A binder at this site has to satisfy two kinds of chemistry at once. Charged and polar groups need partners to replace the water they lose on binding, while nearby leucine, valine and isoleucine side chains offer nonpolar surface to cover. The target is a MoaD-related C-terminal domain-containing protein of molybdopterin cofactor biosynthesis, from Chloroflexota. Both the complexes and the binding outcomes here are computed, not measured.

Target: MVLENRELRALPLWLMRDYLLELGGVEKPDGSIEGDGWQARLTQLEDFSIGSLKVGQIRLEWQAEEAANARVWPILEKKLLRAGG

Starting nanobody: QVQLVESGGGLVQAGGTLKLSCAASGSISEFYNMAWYRQAPGKQRELVASITSRGRANYADSVKGRFTISKDNAENTLYLRMNSLKPEDTAVYYCKALDLYGGDAHTYWGQGTQVTVSS

In silico complex, binder last:
Amino acid sequence: MVLENRELRALPLWLMRDYLLELGGVEKPDGSIEGDGWQARLTQLEDFSIGSLKVGQIRLEWQAEEAANARVWPILEKKLLRAGG
Amino acid sequence: QVQLVESGGGLVQAGGTLKLSCAASGSISEFYNMAWYRQAPGKQRELVASITSRGRANYADSVKGRFTISKDNAENTLYLRMNSLKPEDTAVYYCKALDLYGGDAHTYWGQGTQVTVSS
Repeated sequence: MVLENRELRALPLWLMRDYLLELGGVEKPDGSIEGDGWQARLTQLEDFSIGSLKVGQIRLEWQAEEAANARVWPILEKKLLRAGG
Repeated sequence: QVQLVESGGGLVQAGGTLKLSCAASGSISEFYNMAWYRQAPGKQRELVASITSRGRANYADSVKGRFTISKDNAENTLYLRMNSLKPEDTAVYYCKALDLYGGDAHTYWGQGTQVTVSS
């Protein structure tokens, strides 16, 4: 079992959701997104502040079987890098 | 290159049954995930059902208990059995396949098959 917990800045929740759906995720009634051997939960957080500047941030909670993580996480991480970069 | 071809659509009376098929061809014999979507006139395309390579199925609330998704790996064919059809199920139904390779997600769509349910 692989667990990741990331706080992501300048990435709106709807875009992160779209990434997860593109990777085969399905939104469940409890609000989580579930794929084959993995599950994710997105939480909207209060803005991150630097002085008077405010930047949106979200939390990604990721849970996956090792095989699923190896196949899916690198693709997701690549999307996060481009979105944050 | 992957090609997806849907068939089995048609006109059916409310309460009726149809079985849709999606034949996959090309260099990929097993996908990470396959799904049926539908699009009614003037509406956005919506997920109807999906199935993973392990056979785990998922359904939209509007079709649970009425529709069954299945896959025949030997024939490389995805199915959707639609029971108790309602006029609101009228739409073009699209097959989707997803594979994850080369560090990226690869999505393929069929051209669609029309399902019309008369009241």

Numbering runs sequentially along each chain, not by an antibody scheme. Residues belong to the binder unless marked as the target's, and the parent is the best design so far.

## Trial 1: R56E

The predicted effect of R56E on binding is unfavorable. In CDR2, R56 forms a salt bridge with E34 on a target strand, whereas glutamate finds no lasting contact. Facing one acid with another probably trades attraction for repulsion. The parent stays.

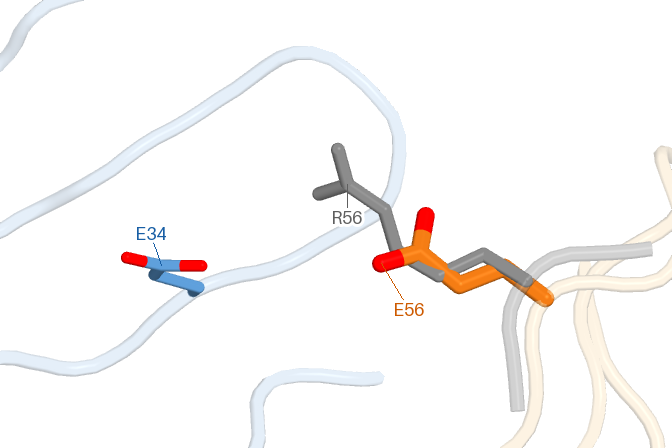
R56E near target E34, with the old side chain gray, the new one orange and target residues blue. Each close-up shows one of several predicted models, with close polar atoms joined by dashes; the discussion ignores those that don't recur across predictions.

## Trial 2: L98M and D104W

The binder bearing L98M and D104W, both in CDR3, is predicted to stick far worse than the parent. L98 rests against target L23, and D104 grazes the target's helical I75 and K78. The variant cannot be placed reliably, so crowding by tryptophan is only a guess. Both edits are dropped.

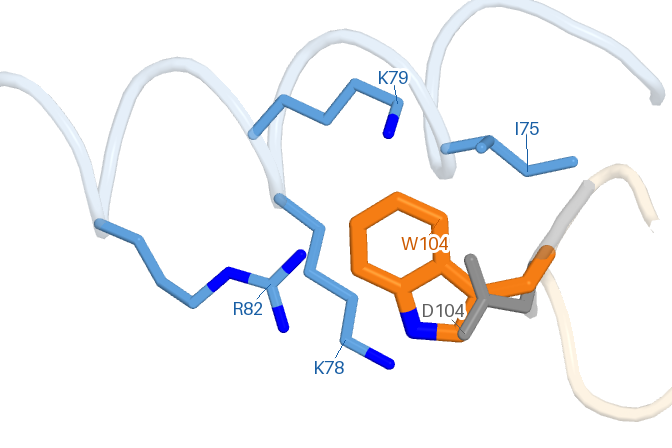
D104W laid onto the parent's pose, near target I75, K78, K79 and R82.

## Trial 3: D99E and G103D

Together, D99E and G103D reduce predicted binding. In the parent's CDR3, D99 pairs with target R71, and G103 lies at the edge of target I75 and K78. Glutamate keeps the charge but lengthens its reach, while aspartate adds charge and restricts the backbone. With the variant's pose uncertain, neither can be blamed, and neither is kept.

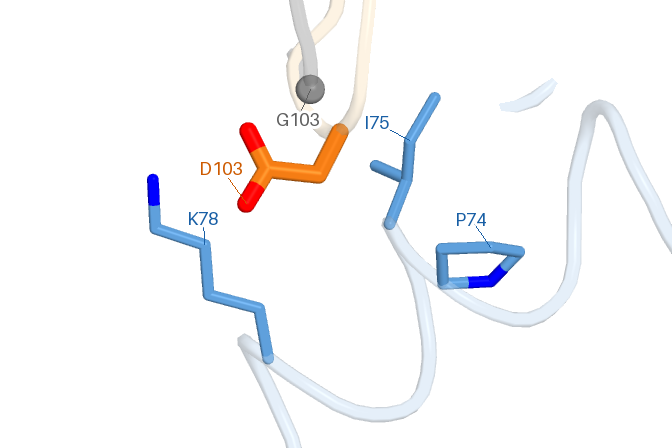
G103D near target P74, I75 and K78.

## Trial 4: R56S, N58G and A105L

Once R56S, N58G and A105L are introduced, the design becomes a much tighter binder in the prediction. S56 replaces the salt bridge with hydrogen bonds to target K28 and E34. G58 gives up asparagine's hydrogen bond to target K28 and most of its contact with target V26. In CDR3, L105 covers target L23 and I75, which alanine hardly reached.

Elsewhere, Y32 and N33 settle against target G24 and T52 against target V26, though Y32 loses its contacts with target D36, R71 and V72. Smaller CDR2 side chains may permit a closer fit while leucine buries nonpolar surface, but the contributions cannot be separated. All three edits enter the parent.

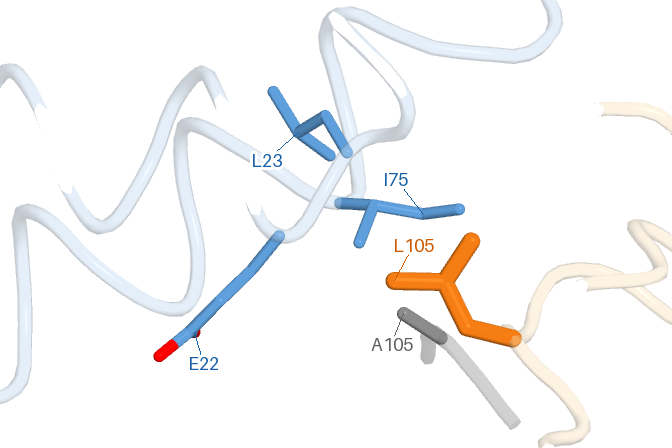
A105L beside target E22, L23 and I75.

## Trial 5: S56R and A57T

Given S56R and A57T, predicted binding drops. Arginine forms salt bridges with target E34 and D36, but the hydrogen bonds to target K28 from serine and the A57 backbone disappear. T52 also leaves target V26 and G35. Even with L98 and D99 gaining contacts, the new ion pairs apparently do not repay a looser fit along the strands. The parent stays.

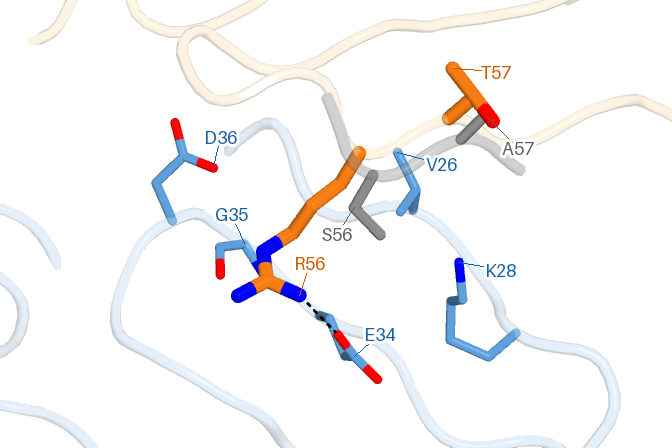
S56R and A57T with target V26, K28, E34, G35 and D36.

## Trial 6: G58Y and L100G

The computed effect of G58Y with L100G is strongly unfavorable. G58 skims target V26 and E27, and L100 in CDR3 leans on target R71. No dependable pose emerges. Tyrosine may crowd the strand, glycine may leave a gap at the helix, or both. Neither edit is kept.

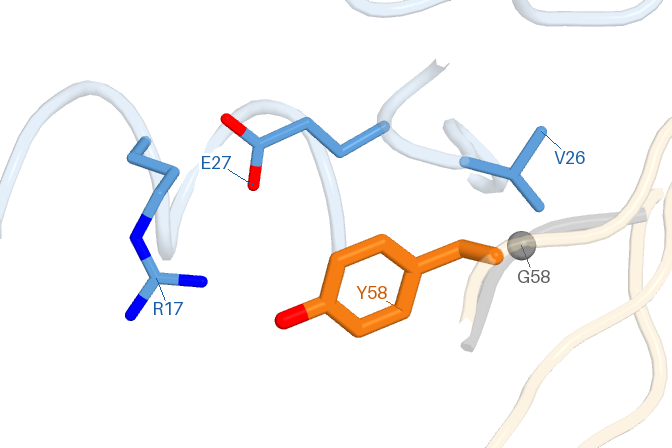
G58Y near target R17, V26 and E27.

## Trial 7: L100W and G103R

The binder bearing L100W and G103R is expected to stick about as well as the parent. Tryptophan extends leucine's contact with target R71 to target V72 and I75, and R103 hydrogen-bonds to the backbone of target A70. However, L105 loses target I75, so the gains may be offset. The parent is unchanged.

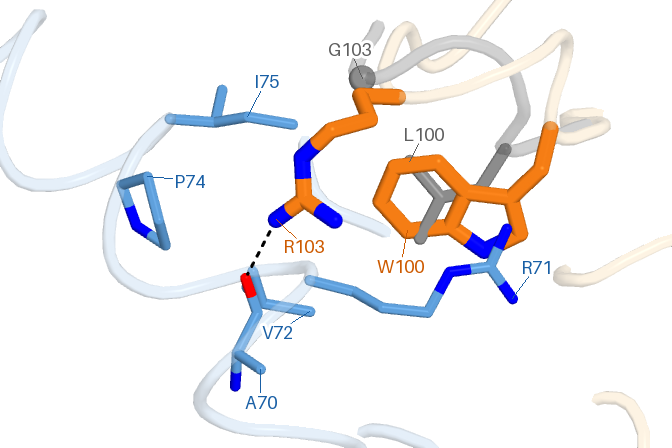
L100W and G103R with target A70, R71, V72, P74 and I75.

## Trial 8: Y32F, R54L and S56F

Y32F, R54L and S56F together sharply reduce predicted binding. In the parent, Y32 in CDR1 hydrogen-bonds to target W38, R54 forms a salt bridge with target E65, and S56 bonds to target K28 and E34. Each replacement removes a polar side-chain group, a plausible cost, although the variant has no trustworthy pose to confirm it. All are discarded.

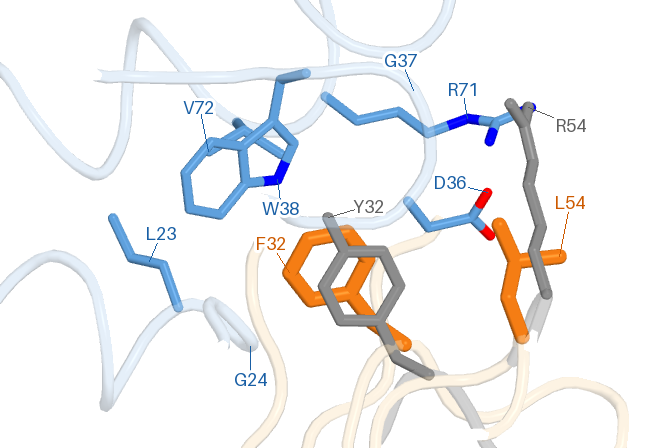
Y32F and R54L near target G24, D36, W38 and R71.

## Trial 9: S50G and L100F

With S50G and L100F in place, the design becomes a tighter binder in the model. Position 50 in CDR2 remains marginal to target V26. Phenylalanine keeps leucine's contact with target R71 and adds target I75, while Y32 shifts from target G24 and W38 to R71. A flat ring plausibly suits this helix face, though the edits are not tested apart. Both are carried forward.

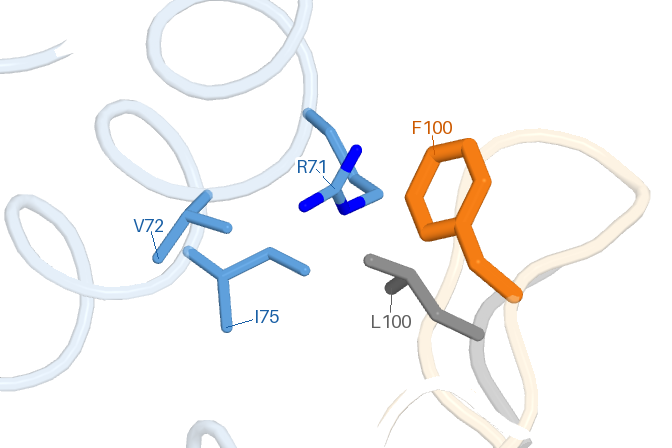
L100F against target R71, V72 and I75.

## Trial 10: I51V and R54G

Modelled binding falls with I51V and R54G. Either residue at 51 only brushes target V26. Glycine at 54, however, loses arginine's salt bridge to target E65, along with the backbone hydrogen bond and close contact to target D36. That loss at the target's acidic loops is the likelier cause. The parent stays.

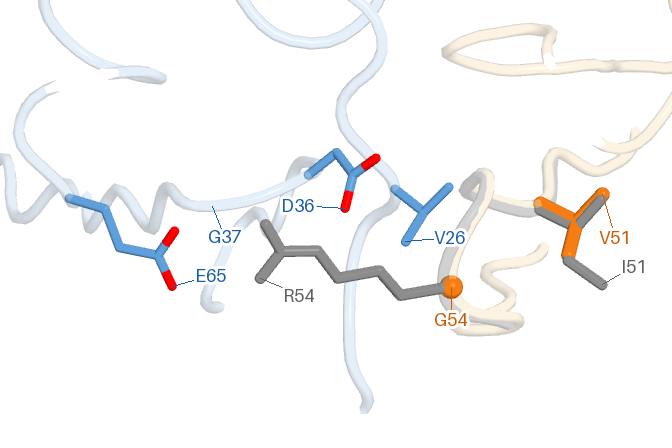
R54G and I51V with target V26, D36, G37 and E65.

## Trial 11: I51T and K96L

The prediction for I51T with K96L is heavily unfavorable. I51 has little contact with target V26, and K96 in CDR3 little with target L21. The variant's placement is unresolved, and these slight contacts do not explain so large a loss. Both edits are dropped.

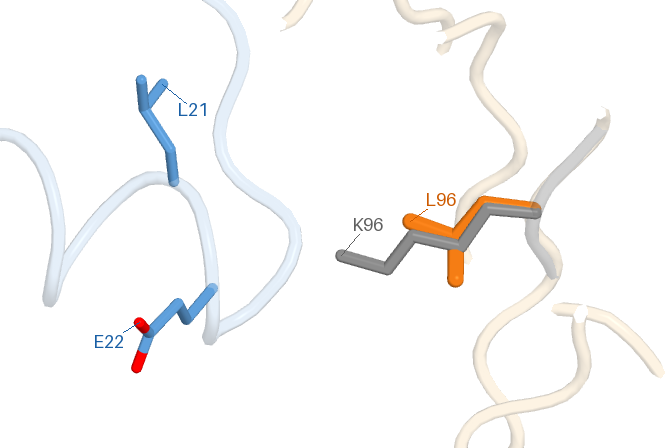
K96L laid onto the parent's pose, near target L21 and E22.

## Trial 12: A57Y and G58L

The binder bearing A57Y and G58L is predicted to hold the target far less well than the parent. The A57 backbone bonds to target K28, and G58 lies beside target V26 and E27. The variant yields no reliable pose. As in trial 6, added bulk may keep CDR2 off the strand. Neither edit is kept.

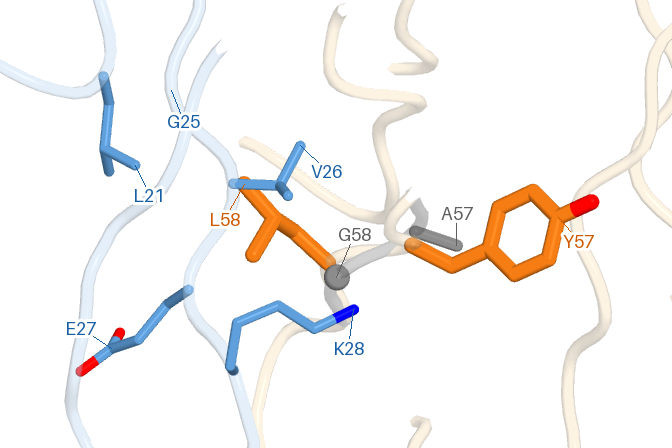
G58L and A57Y laid onto the parent's pose, near target V26, E27 and K28.

## Trial 13: G50S and S56T

What G50S and S56T do is lower predicted binding. Position 50 remains peripheral. Threonine keeps serine's hydrogen bond to target E34 but not the one to target K28; A57 also loses target K28, and L105 loses target I75. Even an extra methyl may disturb the fit, although G50S could contribute. The parent stays.

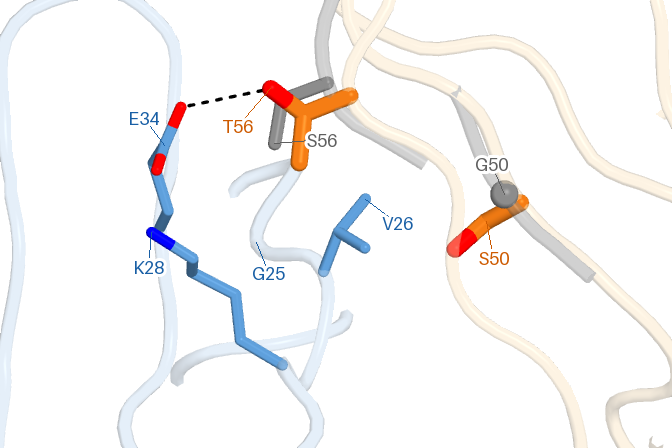
S56T and G50S with target G25, V26, K28 and E34.

## Trial 14: F31L

Once F31L is introduced in CDR1, the design is predicted to bind more tightly. Phenylalanine only grazes target D36, and leucine makes no consistent contact, so the benefit seems indirect. E30 gains a salt bridge to target R71, while Y32 leaves that arginine to meet target G24 and hydrogen-bond to the backbone of target D36. The smaller side chain may let the loop reseat. F31L joins the parent.

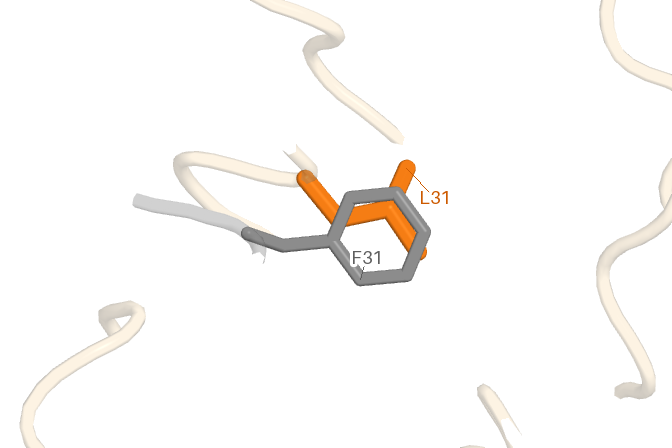
F31L, with no target residue close enough to be drawn.

## Trial 15: N33I and D104M

Given N33I and D104M, computed binding drops steeply. N33 in CDR1 hydrogen-bonds to the backbone of target G24, which an isoleucine side chain cannot do. D104 sits at the margin of target I75 and K78, and was also replaced in the large loss of trial 2. Without a credible pose, either edit could be responsible. Both are discarded.

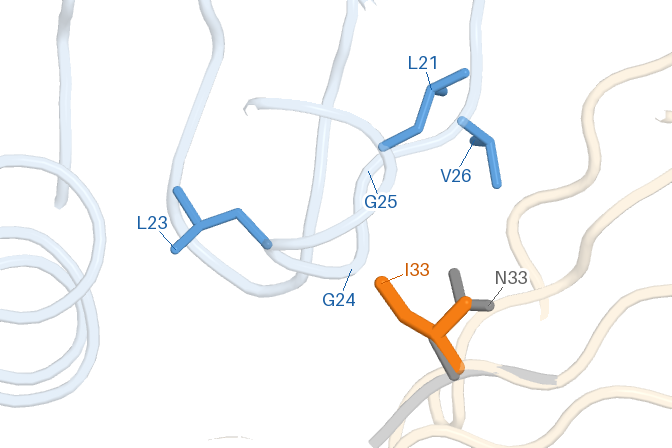
N33I laid onto the parent's pose, near target L23, G24 and G25.

## Trial 16: S53R and L105I

The expected effect of S53R with L105I is unfavorable. Isoleucine retains leucine's contacts with target L23 and I75. R53 in CDR2 keeps its backbone bond to target D36 and adds a salt bridge there, but brings positive charge close to target R71. Y32 moves toward that arginine, losing its hydrogen bonds to target D36 and W38. Repulsion and rearrangement may outweigh the new ion pair. The parent stays.

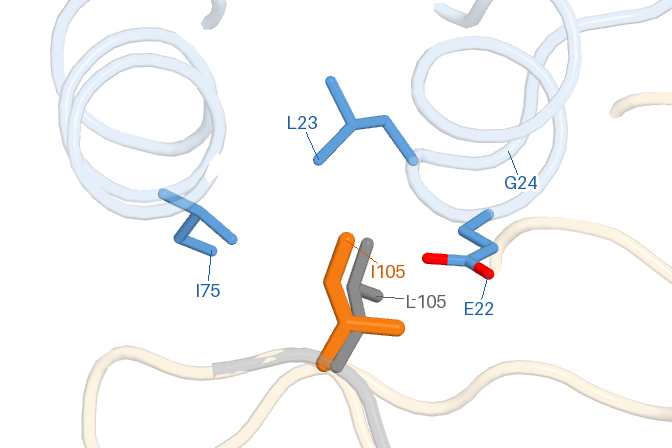
L105I beside target E22, L23, G24 and I75.

## Trial 17: T52L

The binder bearing T52L is predicted to stick much worse than the parent. Threonine touches target V26 and G35 and hydrogen-bonds to target D36. Leucine keeps the first two contacts and reaches target E34, but loses that bond. Although S53 gains a bond to target D36, E30 loses its salt bridge, and Y32 loses target G24 and the D36 backbone. This CDR2 position seems to need threonine's compact shape, its hydroxyl, or both. The edit is dropped.

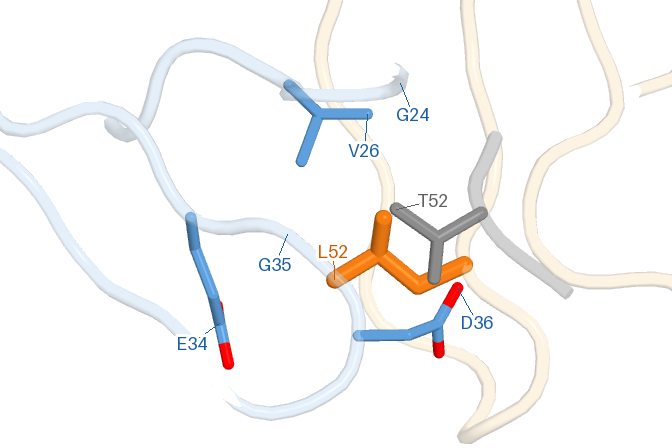
T52L with target G24, V26, E34, G35 and D36.

## The resulting design

The best design comes from trial 14 and carries F31L, S50G, R56S, N58G, L100F and A105L. Its interface is confidently modelled, and its predicted binding is far better than that of the start.

Final sequence: QVQLVESGGGLVQAGGTLKLSCAASGSISELYNMAWYRQAPGKQRELVAGITSRGSAGYADSVKGRFTISKDNAENTLYLRMNSLKPEDTAVYYCKALDFYGGDLHTYWGQGTQVTVSS

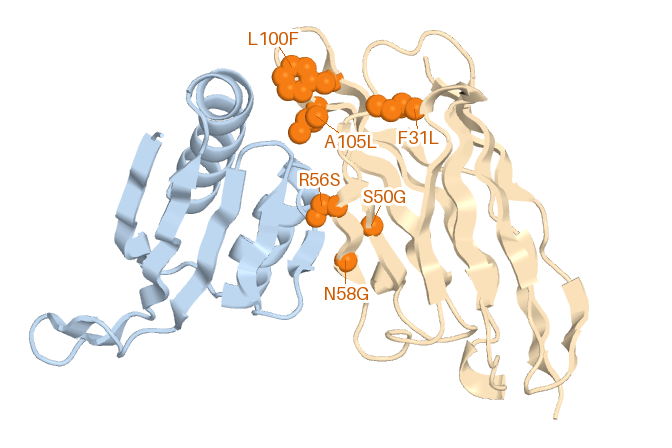
The whole final complex, with the target pale blue, the binder pale orange and side chains that differ from the start as orange spheres.

Along the target's strands, the predictions favor compact CDR2 residues: T52 between target V26 and D36, S56 bonding to target K28 and E34, and small residues at 57 and 58. At the target's loops they favor polar partners, with Y32 and N33 meeting the backbone of target D36 and G24, and R54 pairing with target E65. Against the helices they favor F100 on target R71, L105 across target L23 and I75, and an acid, E30, opposite target R71. Leucine is preferred to phenylalanine at 31.

The predictions argue against bulk at 52 and 56 to 58, an acid at 56, stripping the polar groups that face the target's loops, and positive charge near target R71. Most of these preferences rest on combined edits, so they are firmer as a pattern than position by position.